# Substitutions in an antibody Fv against a DUF4158 domain-containing protein

A lysine in a loop, just past a pair of helical arginines, is the landmark of this site on a DUF4158 domain-containing protein from Cyanophyceae. Every structure and binding effect below was computed, so each is a plausible estimate and none is a measurement.

Target sequence: MVKPPQSTEELVENWTLVPQELERVLRKVGAGQIGFAILLKYFQMMARFPDSNTEIPETVIIYIASQLKSDPSLYSQYNCYCRRY

Starting Fv: VH: DVQLQESGPSLVKPSQTLSLTCSVTGDSIIFDDWSWIRKFPGNRLEYMGYVDLRGNTYYNPSLKSRISITRDTSKNQYYLDLNSVTTEDTATYYCANDDGEYWGQGTLVTVSA VL: DIVLTQSPATLSVTPGNSVSLSCRASQSISTLLHWYQQKSHESPRLLIKAASTRLSGIPSRFSGSGSGTDFTLSINSVETEDFGMYFCQQILSDSRTFGGGTKLEIK

Predicted complex (target, then binder):
Amino acid sequence: MVKPPQSTEELVENWTLVPQELERVLRKVGAGQIGFAILLKYFQMMARFPDSNTEIPETVIIYIASQLKSDPSLYSQYNCYCRRY
Amino acid sequence: DVQLQESGPSLVKPSQTLSLTCSVTGDSIIFDDWSWIRKFPGNRLEYMGYVDLRGNTYYNPSLKSRISITRDTSKNQYYLDLNSVTTEDTATYYCANDDGEYWGQGTLVTVSA
Amino acid sequence: DIVLTQSPATLSVTPGNSVSLSCRASQSISTLLHWYQQKSHESPRLLIKAASTRLSGIPSRFSGSGSGTDFTLSINSVETEDFGMYFCQQILSDSRTFGGGTKLEIK
Repeated sequence: MVKPPQSTEELVENWTLVPQELERVLRKVGAGQIGFAILLKYFQMMARFPDSNTEIPETVIIYIASQLKSDPSLYSQYNCYCRRY
Repeated sequence: DVQLQESGPSLVKPSQTLSLTCSVTGDSIIFDDWSWIRKFPGNRLEYMGYVDLRGNTYYNPSLKSRISITRDTSKNQYYLDLNSVTTEDTATYYCANDDGEYWGQGTLVTVSA
Repeated sequence: DIVLTQSPATLSVTPGNSVSLSCRASQSISTLLHWYQQKSHESPRLLIKAASTRLSGIPSRFSGSGSGTDFTLSINSVETEDFGMYFCQQILSDSRTFGGGTKLEIK
């Protein structure tokens, strides 16, 4: 489980989309942009993908969505993490 | 830049499994979602399915349990297996990233006795 | 499932004239629609993503519009290299459905 960011500095350091990453994310559309961005940054931190949507703090979802000028509620349409076999 | 190349047999007999490989160069496949699309005679496109960056898949219901899409990130390749083929599976098969920006050149697969 | 209906099936045009191609979705897909061009013996080429965003390198004579169920690809002053097939694709659902296509041909 990734620890919730304790400061704005920690949030920015770990969850900011750099230009190359933003380019990859913007190729996606709709909920795919937020979902893909979170998976990309999570993998950079953890070297694995999250097992459930509860691993992603709401503050992170909001921060990612703000960078994409997108509604953070769209993330719920992407998160099918619970379908592990 | 990013290039995709389909490879596999051009002729497959009915009831056999059609197996294709997409080789990707210029980027790592872990950083995108990857799809298979086919074009039938008569210019109809059919989306077959994708594998996402986590390795999860979606399959077109019309292909039901006949289709499998897998990947090997160490070889930077992903694959299509289509079981129990018939002559109706004759088509040009394309690999593409799921965003539609990068496509292979396509490979014609004929299913014939 | 989401059905995309493209019209007309064939569109004959003299180069220099402008045309509009229609794609209609069986349910609202917001702006989640792509337009592709496919010329003979070539792979599909993405022209417009998300209804209206033209990709880099696509001539400005191509434009897309629409949202919900009705979408239009416009080609101002058709050039001879524009002849071929045009497909729309919905990207709202995982089925990623293609339309049946419009063939753009010389008059």

Binder residues are marked HC (heavy chain) or LC (light chain), and unmarked residues are the target's. Numbering runs sequentially along each chain. Each mutant was built on and compared with the template, the best design up to that point.

## HC E101F

HC Glu101, in CDR-H3, lay against Arg27 and formed a salt bridge with it. Replacing it with phenylalanine helped predicted binding, and this mutant became the template.

The ring still packed against Arg27. LC Lys49 gained a hydrogen bond to the Arg27 backbone and LC Ala50 met Val29, although HC Asp33 lost its salt bridge to Lys28. Arginine's flat guanidinium group pairs well with aromatic rings, which may explain why the charge was dispensable.

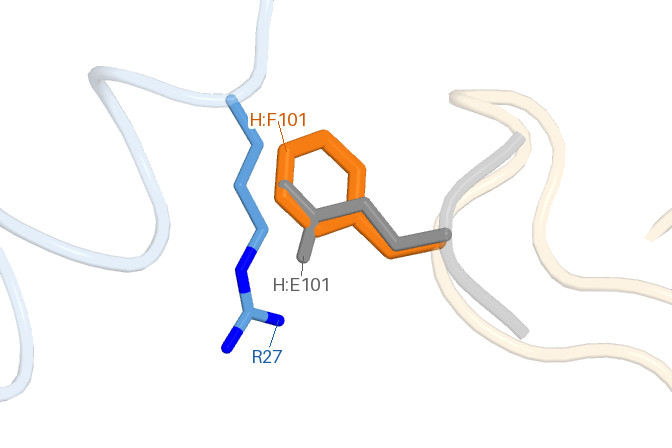
HC E101F beside Arg27, with the old side chain gray, the new one orange and target residues blue. Throughout, dashed lines are the polar contacts of just the one model drawn; the text goes by what most predictions agree on, which may be fewer bonds.

## HC N97Y

HC Asn97, in CDR-H3, had no steady contact with the target. Tyrosine here appeared to impair predicted binding and was dropped.

It only grazed Arg24 and Arg27. HC Asp32 gained a salt bridge to Arg24, while LC Lys49 lost its bond to the Arg27 backbone. The bulky ring may have disturbed the loop while offering little contact in return.

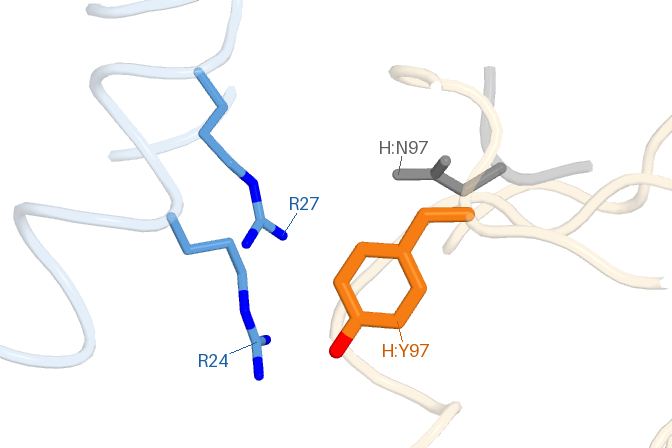
HC N97Y with Arg24 and Arg27.

## LC D94E

LC Asp94, in CDR-L3, also lacked a steady partner. The glutamate mutant's computed binding was on par with that of the template, which stayed in place.

The longer side chain brushed Cys82 and Arg83 but formed no salt bridge, so the extra reach apparently added little.

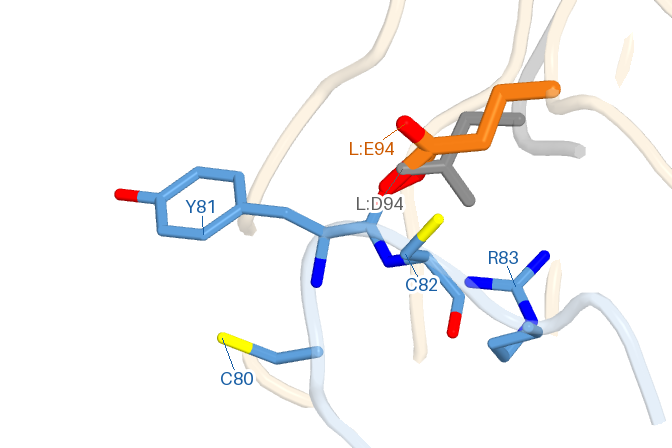
LC D94E with Cys80, Tyr81, Cys82 and Arg83.

## LC L92F

LC Leu92, in the same loop, made no lasting target contact. The phenylalanine mutant was predicted to bind about as tightly as the template and was not kept.

The ring found no partner either, and a larger hydrophobic group generally helps only when it has a surface to cover.

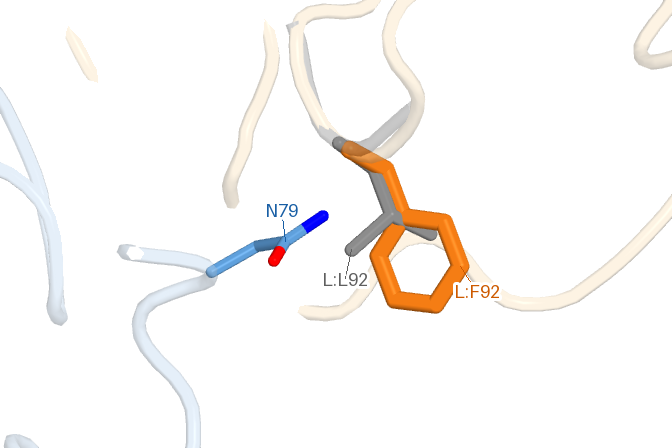
LC L92F with Asn79.

## HC D27S

HC Asp27, in CDR-H1, formed a salt bridge with Arg24. With serine in its place, the binder was expected to underperform the template, so aspartate stayed.

Serine still hydrogen-bonded to Arg24, but a neutral hydroxyl probably could not replace the attraction between opposite charges.

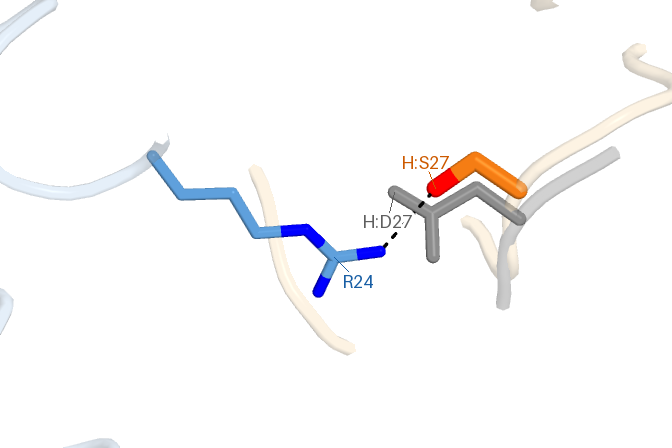
HC D27S beside Arg24.

## LC S93H

LC Ser93, in CDR-L3, had no regular contact with the target. In the histidine mutant, modelled recognition was intact but no better, and serine was retained.

Histidine did not engage the target. LC Lys49 lost its bond to the Arg27 backbone, suggesting that this bond alone was not decisive.

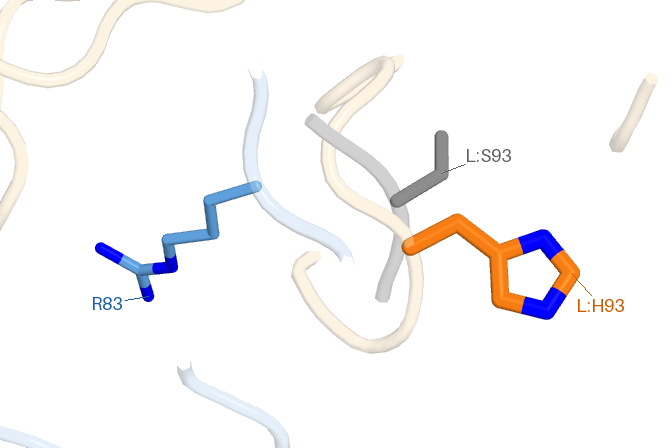
LC S93H with Arg83.

## LC S93T

Threonine was tried next in place of the unengaged LC Ser93. It did not appreciably change predicted binding and was set aside.

Like serine and histidine, it made no steady contact, so this position probably lay outside the working interface.

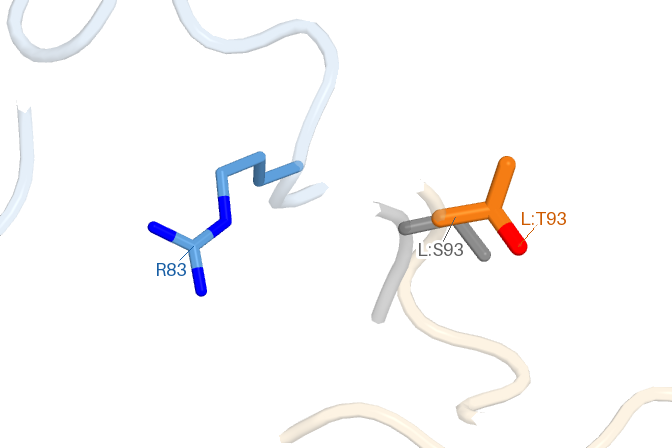
LC S93T with Arg83.

## HC Y102S

HC Tyr102, in CDR-H3, packed against Arg27 and hydrogen-bonded to it. Shrinking it to serine appeared to have little effect on computed binding, and the template was unchanged.

Both interactions vanished, as did the bond from LC Lys49 to the Arg27 backbone. HC Phe101 and HC Asp99 may have held the arginine well enough without them. A visible contact is not always a needed one.

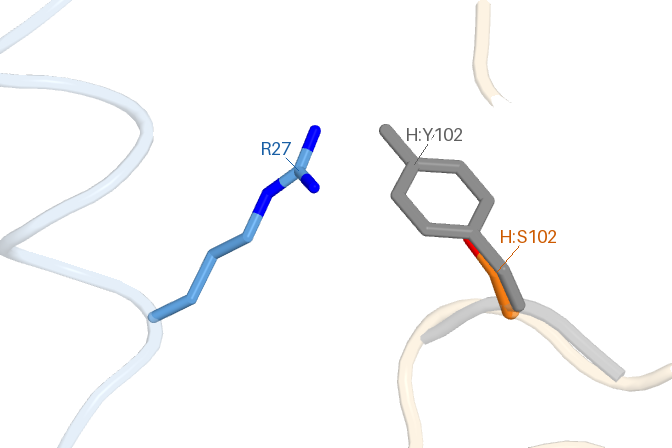
HC Y102S beside Arg27.

## LC L32F

LC Leu32, in CDR-L1, rested on Val29. With phenylalanine there, predicted binding was level with the template's, and leucine stayed.

The ring covered Val29 and extended to Gly30. Either hydrophobic side chain seemed sufficient for this small patch.

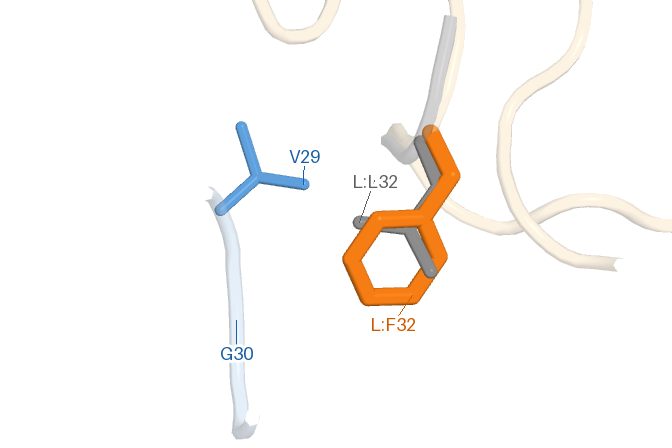
LC L32F with Val29 and Gly30.

## HC N56I

HC Asn56, in CDR-H2, lay against Arg84. The isoleucine mutant was predicted to bind more tightly than the template and replaced it.

Isoleucine had no steady target contact in this model, but HC Asp33 regained its salt bridge to Lys28. The benefit may have been indirect, since the contacts at the substituted position did not explain it.

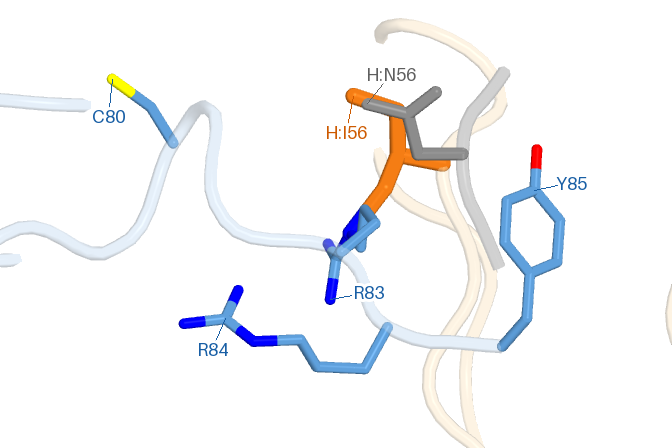
HC N56I with Cys80, Arg83, Arg84 and Tyr85.

## LC I91V and LC L92S

In CDR-L3, LC Ile91 packed against Val29, while LC Leu92 had no steady partner. With valine and serine in their respective places, the binder was expected to outbind the template, and both substitutions were carried forward.

Valine kept the Val29 contact, and serine stayed clear of the target. Smaller side chains may have let the loop settle more comfortably, but the contacts showed no clear cause, and neither substitution was tested alone.

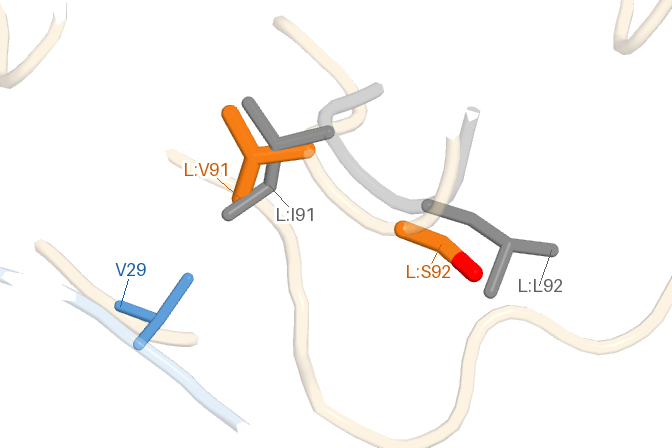
LC I91V and LC L92S with Val29.

## HC L53V and HC R54G

In CDR-H2, HC Leu53 packed against Phe36, Leu39 and Phe49. HC Arg54 lay along Leu39, Phe49 and Cys80 and hydrogen-bonded to the backbone of Asn79 and Cys80. In the mutant carrying valine and glycine, respectively, predicted recognition was far poorer, and the pair was rejected.

Valine reached the same hydrophobic residues as leucine, but glycine scarcely touched Phe49 and lost the arginine's other interactions. That loss was a plausible cause, though the shorter valine may have contributed.

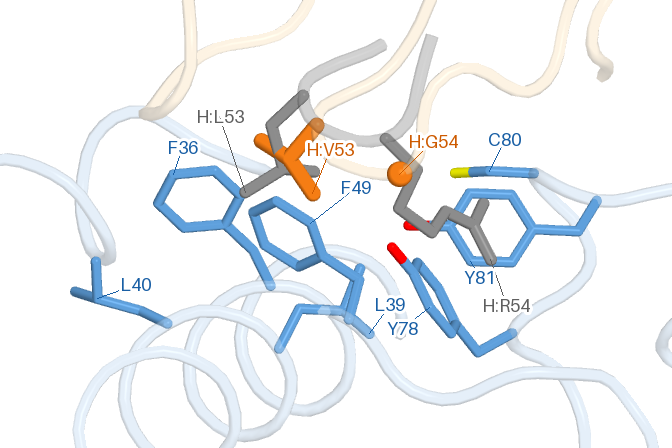
HC L53V and HC R54G with Phe36, Leu39, Leu40, Phe49, Tyr78, Cys80 and Tyr81.

## HC D99W and LC K49I

HC Asp99, in CDR-H3, packed against Arg27 and Lys28 and formed a salt bridge with the latter. The framework residue LC Lys49 hydrogen-bonded to the backbone of Leu26 and Arg27. Changing them to tryptophan and isoleucine, respectively, hurt predicted binding severely, and neither was kept.

The mutant could not be placed reliably on the target, so its contacts were unknown. Removing both charged groups and adding a bulky indole presumably spoiled the fit, but the effects could not be separated.

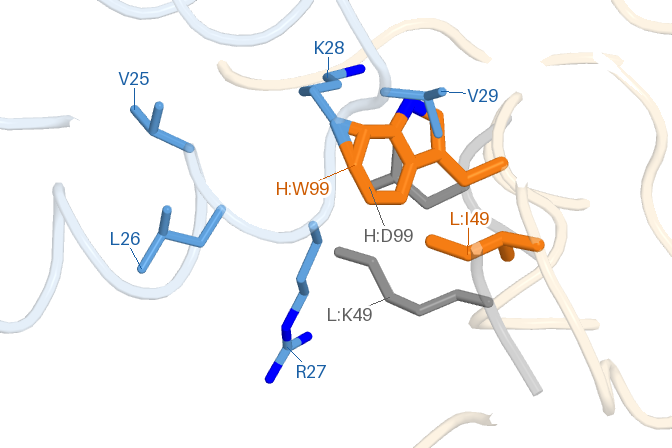
HC D99W and LC K49I with Val25, Leu26, Arg27, Lys28 and Val29.

## HC D27Y

HC Asp27, the salt-bridge partner of Arg24, was next changed to tyrosine. This appeared to weaken modelled binding, and aspartate again stayed.

Tyrosine both hydrogen-bonded to Arg24 and packed against it. Since small and large neutral residues each fell short despite keeping a hydrogen bond, the negative charge was probably what mattered.

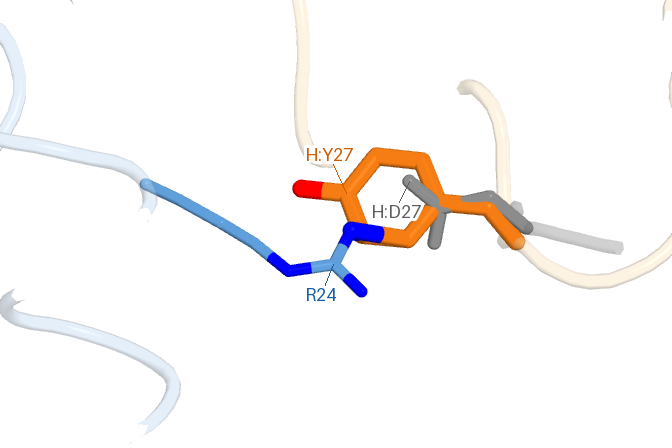
HC D27Y beside Arg24.

## HC L53E

HC Leu53, seated on Phe36, Leu39 and Phe49, was changed on its own to glutamate. Computed binding was far weaker than the template's, and the mutant was discarded.

Glutamate touched the same residues, but HC Ile30 lost contact with Phe43 and LC Lys49 lost its bond to the Arg27 backbone. Pressing a carboxylate against a hydrophobic surface strips away its water without supplying a polar partner, which likely accounted for the drop.

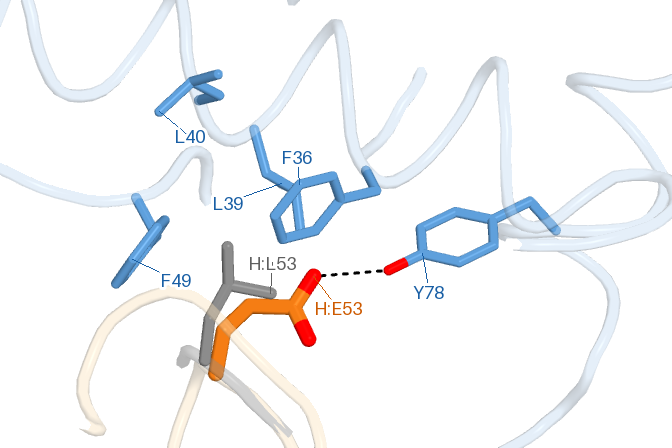
HC L53E with Phe36, Leu39, Leu40, Phe49 and Tyr78.

## LC K49Y

LC Lys49, which bonded to the backbone of Leu26 and Arg27, was replaced with tyrosine. This mutant was predicted to bind less tightly than the template and was not adopted.

Tyrosine only skimmed those residues and formed neither bond. A flexible, positively charged side chain probably suited the backbone carbonyls at this helix end better than a rigid ring did.

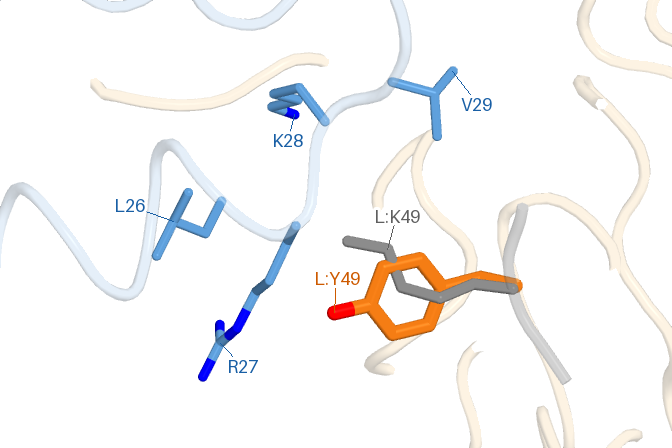
LC K49Y with Leu26, Arg27, Lys28 and Val29.

## The resulting design

The best design combined HC E101F, HC N56I, LC I91V and LC L92S. Its predicted binding was far better than that of the starting Fv, with moderate confidence in the modelled interface. In this complex, HC Ile56 packed against Tyr81.

Final Fv: VH: DVQLQESGPSLVKPSQTLSLTCSVTGDSIIFDDWSWIRKFPGNRLEYMGYVDLRGITYYNPSLKSRISITRDTSKNQYYLDLNSVTTEDTATYYCANDDGFYWGQGTLVTVSA VL: DIVLTQSPATLSVTPGNSVSLSCRASQSISTLLHWYQQKSHESPRLLIKAASTRLSGIPSRFSGSGSGTDFTLSINSVETEDFGMYFCQQVSSDSRTFGGGTKLEIK

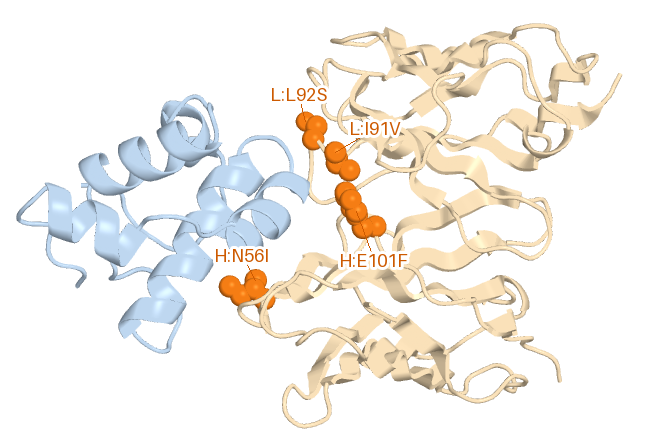
The whole final complex, with the target pale blue, the binder pale orange and side chains that differ from the start as orange spheres.

## What this target wants from a binder

Along the basic stretch, the predictions favored HC Asp27 opposite Arg24, aromatic HC Phe101 against Arg27, and LC Lys49 reaching the Leu26 and Arg27 backbone. HC Asp32, Asp33 and Asp99 paired with Lys28, though none was tested alone.

On the hydrophobic face, they favored nonpolar HC Leu53 against Phe36, Leu39 and Phe49, with HC Arg54 bonding to the Asn79 and Cys80 backbone and isoleucine at HC position 56. HC Ile30 and Phe31, both untested, covered Phe43 and Leu40. Modest hydrophobic residues at LC positions 32 and 91 sufficed for Val29, with LC Val91 favored together with LC Ser92. LC positions 93 and 94 and HC position 102 tolerated the substitutions tried.

The predictions argued against neutralizing HC Asp27, putting an acid at HC position 53, and placing tyrosine at HC position 97 or LC position 49. They also strongly disfavored trimming HC Leu53 and Arg54 together, or replacing both HC Asp99 and LC Lys49 with hydrophobic residues.